# Reading the interface between a minibinder and YedF

The target is the sulfurtransferase-like selenium metabolism protein YedF from Fusobacteriaceae.

Target sequence: MIKIDAIGQTCPMPVIMTKKALKNIIEGEIEVSIDNIISKENIEKFAKEMGFACTSILEDGVYKITIIKTSDAPKKSLAHSDNTVIVVEADAMGQGDLELGRTLIKGFFYTLTEMESLPKTIIFYNRGVFLVSEIQDSIEDLKVLEERGVEILSCGACVNFYNLQNSVKVGKITNMLNIIETQMNATRIIKP

Starting binder: QSYLEKLSYIDFYLIRRELFRRADERMEEEGVSSLSEEVVREIIEEVLADFSDFVADLSSEQREELRERLLERWAFPMQLRRLFYNQ

Predicted complex (target, then binder):
Amino acid sequence: MIKIDAIGQTCPMPVIMTKKALKNIIEGEIEVSIDNIISKENIEKFAKEMGFACTSILEDGVYKITIIKTSDAPKKSLAHSDNTVIVVEADAMGQGDLELGRTLIKGFFYTLTEMESLPKTIIFYNRGVFLVSEIQDSIEDLKVLEERGVEILSCGACVNFYNLQNSVKVGKITNMLNIIETQMNATRIIKP
Amino acid sequence: QSYLEKLSYIDFYLIRRELFRRADERMEEEGVSSLSEEVVREIIEEVLADFSDFVADLSSEQREELRERLLERWAFPMQLRRLFYNQ
């Protein structure tokens, strides 16, 4: 457990010290000691916004805030932001003409790169896994989205079915359980 | 795409956005719905000159690959425009 002594520090130093400590670890627990309510509230707000578990106690005028960062679930902004999940089940947008649909799905990702408000997660399964493996325009746009904080997940069984195990260029492989849980936790689902 | 060994996807994206912005601006100023390949290549050279620090480490072959890829990415918006405006 990492201990941070921020007693005697004025705003914004305790929050900055906390942010630095949390950025320097992949997972673990930190304890922050502070002596004022404003810094306590700001640190708790920051932890909540980042999705970290946070508890505090007050002992003799000192707030001791415990923040837990886990490696398996960075819960970015789930408490105060839209959790939009995009589910891409095919290598085309819509159920009509295939040539048009293939053009439209490229435009869909291109347009996402131009937006300020982004989905939290994009999930690919069935023929959608070709878009993370073989379609260069889509791969480029998806890599930009990933660097901007969008989580990109592809169904492992689907990748294996299409023999794309060595071809996936962006995102991570996941399973059916995570695909279902991600959708069940979404505030909005978009299926292009 | 050998230029991606030295140019990040974000840097490419920033260059592409500026290209598209200038191309859209040119089309609006001229009252046209498309630009010739020659005009788009001209705009590409202007953008790359203004982004010279981003592309300084590219070889001449890598720069040519980048030019061609930018032109290919531009062609996609024109394909989409044709589907919606020139039915």
């Amino acid at each position: 457990m990492i201990k941070i002594d921020a007693i005697g520090q004025t705003c914004p130093m305790p929050v900055i010290m906390t942010k630095k400590a949390l950025k320097n670890i992949i997972e673990g627990e930190i304890e922050v000691s502070i002596d004022n309510i404003i810094s306590k509230e700001n640190i708790e707000k920051f932890a909540k916004e980042m999705g970290f578990a946070c508890t505090s106690i007050l002992e003799d005028g000192v707030y001791k805030i415990t923040i837990i960062k886990t490696s398996d679930a960075p819960k970015k902004s789930l408490a105060h932001s839209d959790n939009t999940v995009i589910v891409v089940e095919a290598d085309a947008m819509g159920q009509g003409d295939l040539e048009l649909g293939r053009t439209l799905i490229k435009g869909f990702f291109y347009t996402l790169t131009e937006m300020e408000s982004l989905p939290k997660t994009i999930i690919f399964y069935n023929r959608g896994v070709f878009l993370v493996s073989e379609i260069q325009d889509s791969i480029e746009d998806l890599k930009v989205l990933e660097e901007r904080g969008v989580e990109i997940l592809s169904c492992g069984a689907c990748v294996n079915f299409y023999n794309l195990q060595n071809s996936v260029k962006v995102g991570k492989i996941t399973n059916m359980l995570n695909i279902i849980e991600t959708q069940m936790n979404a505030t909005r689902i978009i299926k292009p | 795409q050998s230029y991606l060994e030295k140019l990040s996807y974000i840097d490419f994206y920033l260059i592409r956005r500026e290209l598209f912005r200038r191309a859209d601006e040119r089309m609006e100023e001229e009252g046209v719905s498309s630009l010739s390949e020659e005009v788009v290549r001209e705009i590409i050279e202007e953008v790359l000159a203004d982004f010279s620090d981003f592309v300084a480490d590219l070889s001449s072959e890598q720069r040519e690959e980048l030019r061609e890829r930018l032109l290919e990415r531009w062609a996609f918006p024109m394909q989409l425009r044709r589907l919606f405006y020139n039915q």

Nothing here is measured in a lab: every structure and every effect is a computed prediction.

## Around the target's Tyr110 and Met50

The binder's Pro77, in helix 4, has no steady target contact. What would you expect from Pro77→Arg?

Expect stronger binding, probably; this mutant becomes the current lead. Arg77 lies against the target's Tyr110 and hydrogen-bonds to it, while binder Leu80 gains contact with target Gly107 and Tyr110. These additions, and perhaps removing proline from a helix, seem to outweigh lost salt bridges to target Glu114.

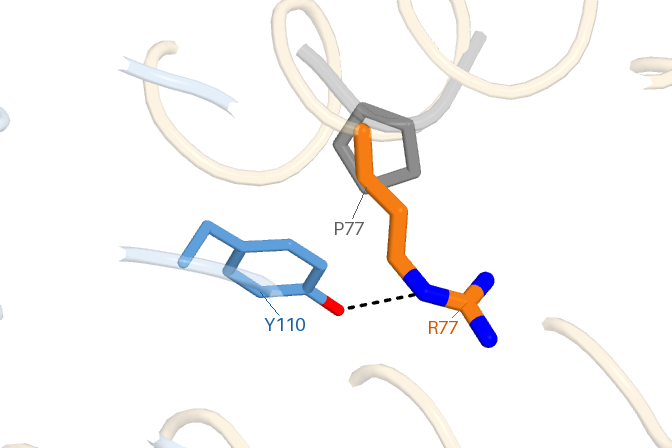
Pro77→Arg beside target Tyr110, with the old binder overlaid on the new pose, the old side chain gray, the new one orange and the target residue blue. Throughout, dashed lines are the polar contacts of just the one model drawn; a bond that most other predictions lack is treated as absent in the text.

Binder Ile10, in helix 2, touches target Met50 and Glu147; binder Phe76, in helix 4, touches target Lys106 and Gly107. Would Ile10→Tyr/Phe76→Tyr be a gain or a loss?

A predicted loss. Tyr10 reaches the target's Phe46, Glu49, Met50, Glu147 and Arg148, and Tyr76 adds hydrogen bonds to the target backbone. Burying hydroxyls may cost more than these contacts repay, but neither replacement can be blamed alone.

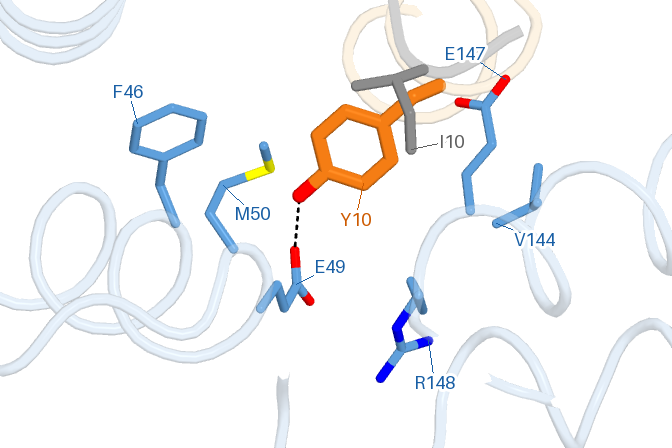
Ile10→Tyr among target Phe46, Glu49, Met50, Glu147 and Arg148.

In binder helix 2, Arg16 touches target Tyr110, hydrogen-bonds to Thr113 and pairs with Asp141; its neighbor Arg17 pairs with target Glu49, close to Lys45. Does Arg16→Trp/Arg17→Val give the target a stronger partner than the current lead?

No, a far weaker one is predicted. Both new side chains only graze the target, and binder Arg73 loses its salt bridge to target Glu140. Removing positive charges that face acidic residues is a likely cause.

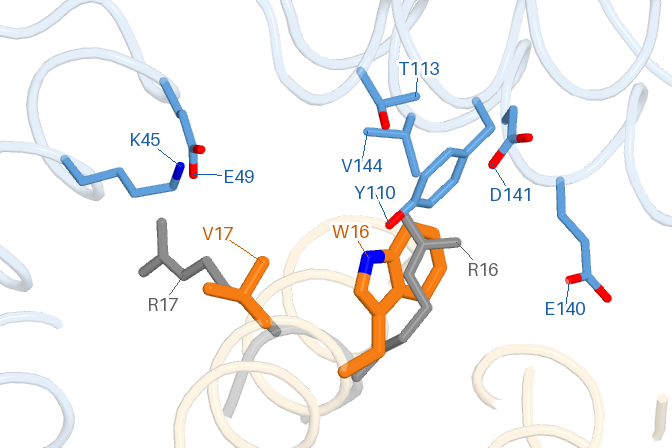
Arg16→Trp/Arg17→Val with target Lys45, Glu49, Tyr110, Thr113 and Asp141.

Is binding gained or reduced with Arg16→Tyr alone, which replaces the arginine touching target Tyr110, Thr113 and Asp141?

Greatly reduced, in the prediction. Tyr16 merely brushes those residues, and binder Arg73 again loses target Glu140. Both mutants with a ring at position 16 fare badly, suggesting that the site needs arginine's charge and flexible reach.

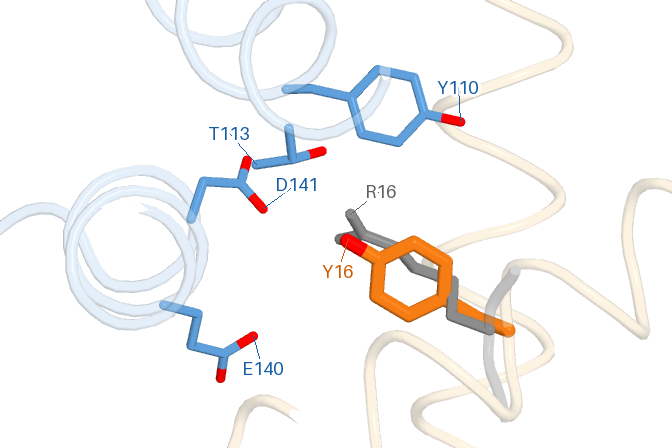
Arg16→Tyr with target Tyr110, Thr113, Glu140 and Asp141.

## Along the binder's helix 4

Binder Arg69 forms salt bridges with target Asp137 and Glu140. What would you expect if Arg69→Tyr were applied?

Expect much weaker binding. Tyr69 hydrogen-bonds to both acids, but binder Arg73 loses its bridge to Glu140. Neutral hydrogen bonds appear to be a poor substitute for arginine's grip, despite new contacts elsewhere.

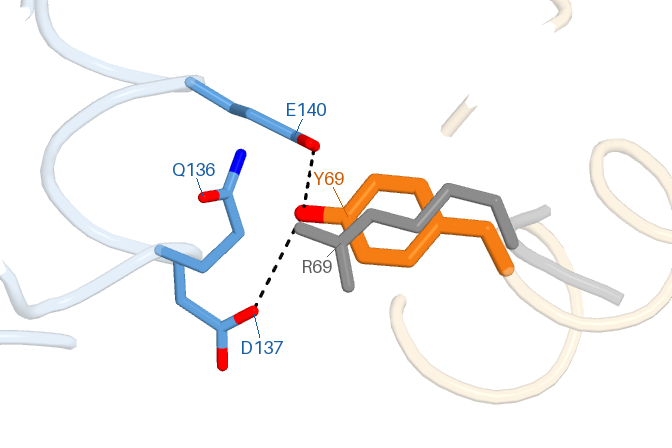
Arg69→Tyr with target Gln136, Asp137 and Glu140.

Binder Gln79 only skims target Thr103. Would Gln79→Ser be a gain or a loss?

Neither one, as modelled, so Gln79 stays. Ser79 has no lasting target contact, and the glutamine's light touch probably contributes little.

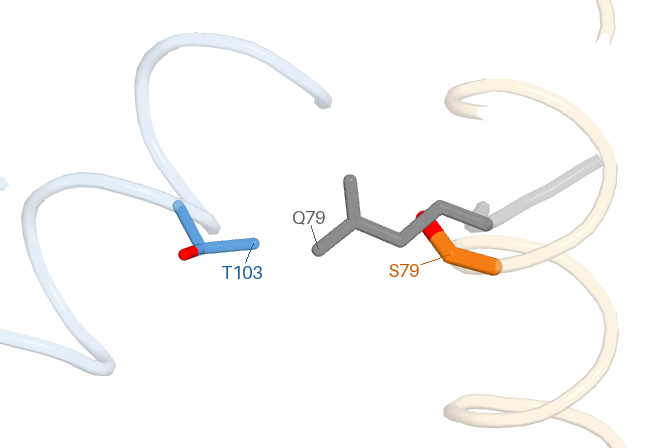
Gln79→Ser near target Thr103.

Binder Arg73 bridges to target Glu140 and Asp141. Does Arg73→Glu make a stronger partner?

No, a much weaker one is expected. The binder cannot be placed on the target with confidence, so no new contacts can be described. Repulsion between glutamate and the target's acids is a plausible reason.

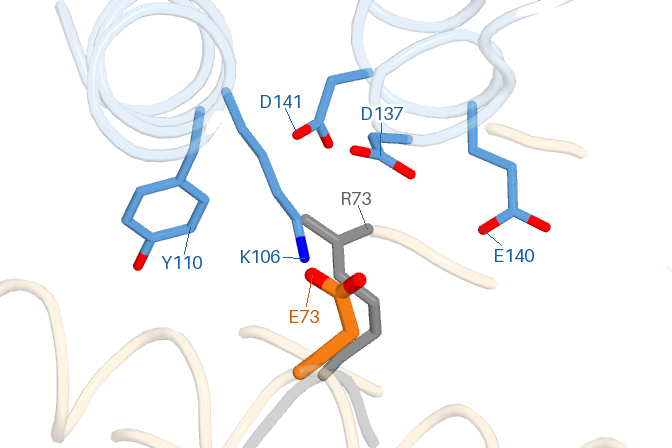
Arg73→Glu with target Asp137, Glu140 and Asp141.

## The binder's helix 2 and the other helices

Binder Arg17 pairs with target Glu49 but sits near the like charge of target Lys45. Is binding gained or reduced with Arg17→Lys?

Gained, by prediction, and this mutant becomes the current lead. Lys17 lightly touches target Glu114, and binder Phe54 gains contact with target Lys20. Less repulsion from Lys45 may help, though the contacts do not clearly explain the gain.

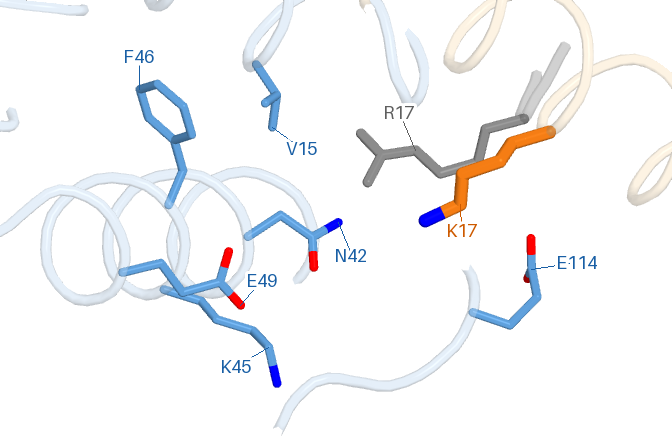
Arg17→Lys with target Lys45, Glu49 and Glu114.

Binder Arg26, in helix 2, makes no consistent contact with the target. What would you expect from Arg26→Leu?

Expect roughly unchanged binding; the replacement is not kept. Leu26 also stays clear of the target, which probably explains the indifference, although the pose shifts and binder Phe54 leaves target Lys20.

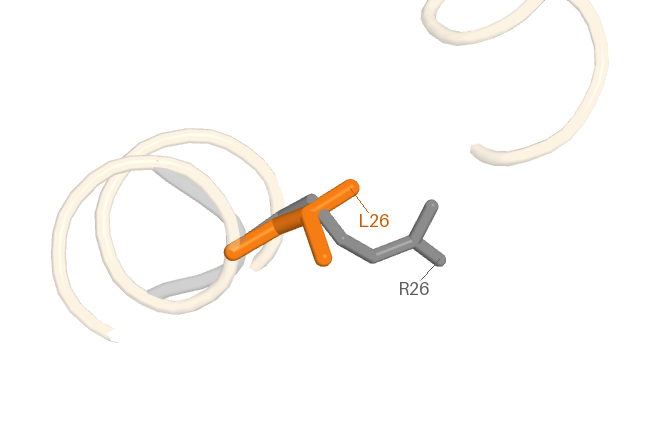
Arg26→Leu, with the old binder overlaid on the new pose and no target residue close enough to draw.

Back in helix 4, binder Arg69 still pairs with target Asp137 and Glu140. Would Arg69→Lys be a gain or a loss?

A large predicted loss. Lys69 keeps both salt bridges, and only binder Phe12's contact with Glu140 disappears, so the contacts explain little. Since tyrosine also fares badly here, arginine's broad, charged guanidinium group may hold the acids in a way neither substitute can.

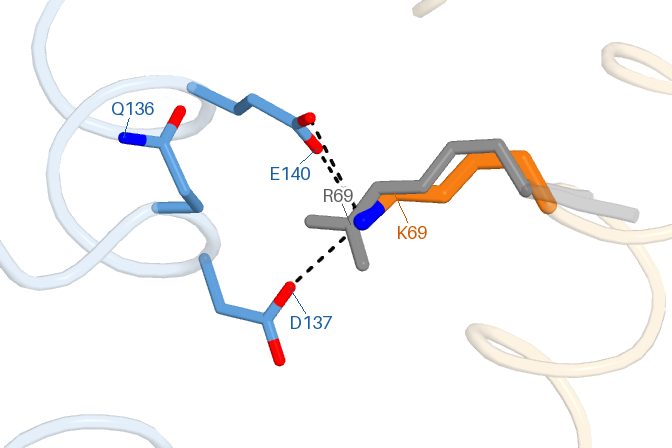
Arg69→Lys with target Gln136, Asp137 and Glu140.

Binder Leu4, in helix 1, has no regular target contact, while binder Ile10 rests against target Glu147. Does Leu4→Phe/Ile10→Met give the target a stronger partner?

Yes, a stronger one is predicted, and both replacements join the current lead. Phe4 meets target Glu140 as binder Phe12 loses that contact, and Met10 touches target Met50 as well as Glu147. The larger ring and the flexible methionine may fit the surface better, but their contributions cannot be separated.

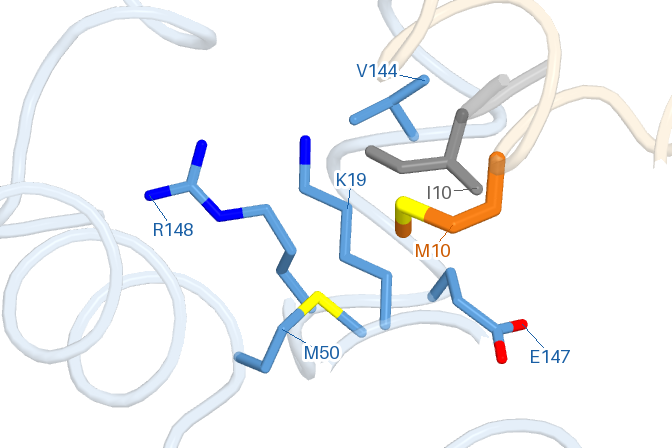
Ile10→Met with target Met50, Val144, Glu147 and Arg148.

Binder Glu28, in helix 2, does not engage the target. Is binding gained or reduced with Glu28→Ala?

Neither; predicted binding is about the same, and Glu28 stays. Ala28 is also out of reach. Elsewhere, binder Asp11 gains a bridge to target Lys19 and binder Lys17 loses one to target Glu114, apparently with little net effect.

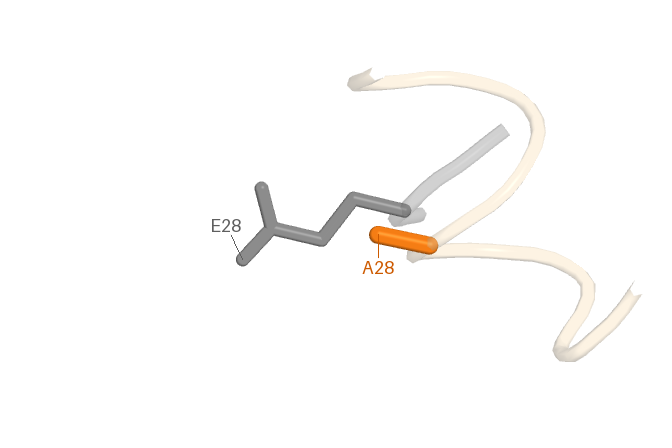
Glu28→Ala, with no target residue near enough to show.

## Helix 4 and the binder's amino-terminal region

Binder Trp74, in helix 4, lacks a steady partner on the target. What would you expect from Trp74→His?

Expect little change in binding, so the current lead stands. His74 finds no partner either. Some contacts rearrange elsewhere, but this position seems to lie outside the interface.

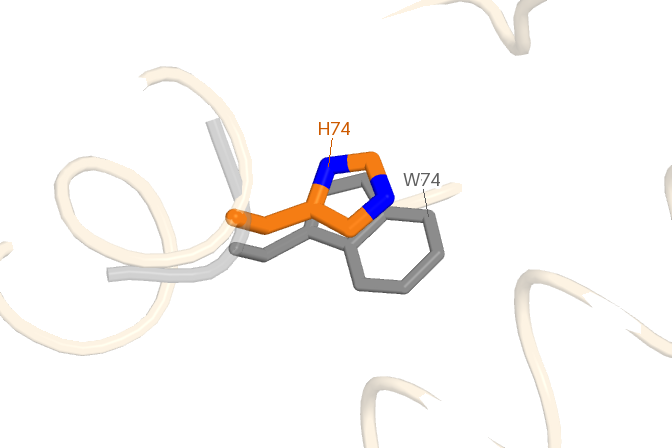
Trp74→His, with no target residue within drawing distance.

In the current lead, Arg73 still bridges to target Glu140 and Asp141. Would Arg73→Glu be a gain or a loss now that the binder carries Phe4, Met10 and Lys17?

A large loss is again predicted. Glu73 holds no stable contact, and binder Arg16 and Asp11 lose their bridges to target Glu114 and Lys23, respectively. The intervening gains apparently cannot offset a reversed charge at this acidic patch.

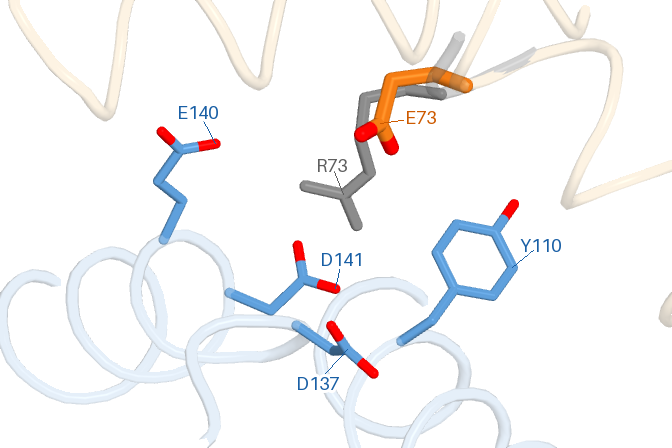
Arg73→Glu with target Tyr110, Asp137, Glu140 and Asp141.

Gln1, in the loop at the binder's tip, touches and hydrogen-bonds to target Gln136. Does Gln1→Leu make a stronger partner?

No, an equivalent one by prediction, and it is not carried forward. Leu1 still touches Gln136 without the hydrogen bond, suggesting that this bond is worth little.

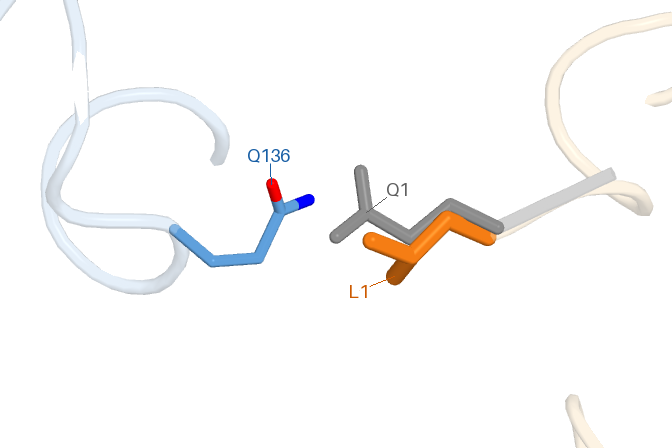
Gln1→Leu beside target Gln136.

Binder Phe12, in helix 2, grazes target Glu140, while binder Arg73 pairs with target Glu140 and Asp141. Is binding gained or reduced with Phe12→Leu/Arg73→Val?

Sharply reduced, as computed. Leu12 still brushes Glu140, but the short, uncharged Val73 makes no steady contact. The lost salt bridges are the likelier cause, given the results with glutamate at 73, although valine is not tested alone.

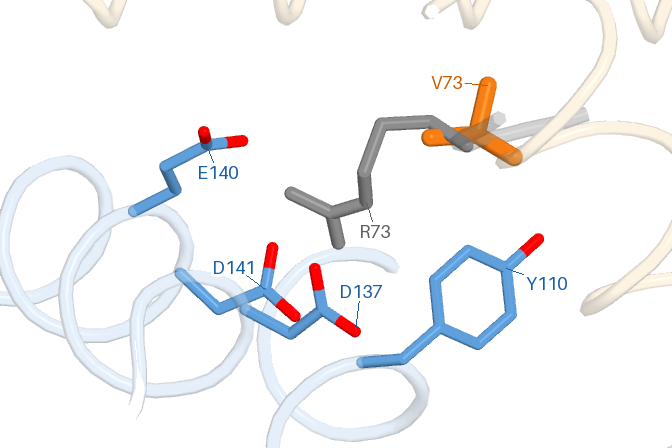
Arg73→Val with target Tyr110, Asp137, Glu140 and Asp141.

## The whole interface

The best design overall carries Leu4→Phe/Ile10→Met/Arg17→Lys/Pro77→Arg. Its interface is confidently modelled, and it is predicted to bind far better than the starting binder.

Final binder: QSYFEKLSYMDFYLIRKELFRRADERMEEEGVSSLSEEVVREIIEEVLADFSDFVADLSSEQREELRERLLERWAFRMQLRRLFYNQ

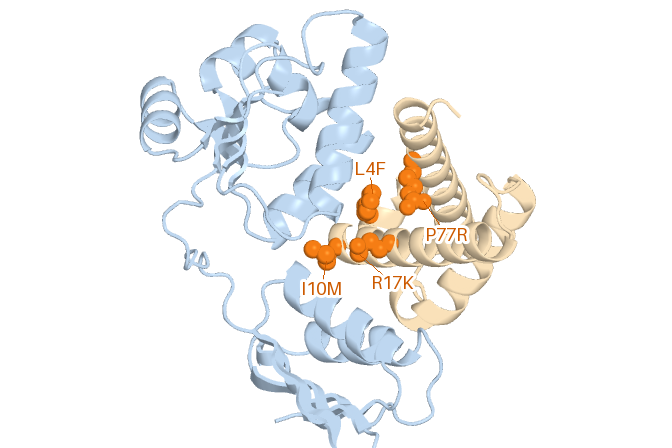
The final complex, with the target pale blue, the binder pale orange and the side chains that differ from the start as orange spheres.

The predictions favor arginines at binder positions 16, 69 and 73, facing the target's acidic Glu114, Asp137, Glu140 and Asp141. They also favor arginine at 77 against target Tyr110, lysine over arginine at 17, and phenylalanine at 4 together with methionine at 10. In the final model, binder Phe20, Phe76, Leu80 and Leu83 supply nonpolar contacts along the target's stretch from Leu100 to Tyr110, though none is tested alone.

The replacements tried at binder positions 1, 26, 28, 74 and 79 make little predicted difference. What the predictions disfavor is an aromatic ring at 16, tyrosines at 10 and 76 together, glutamate or probably valine at 73, and tyrosine or even lysine at 69, where positive charge alone appears insufficient.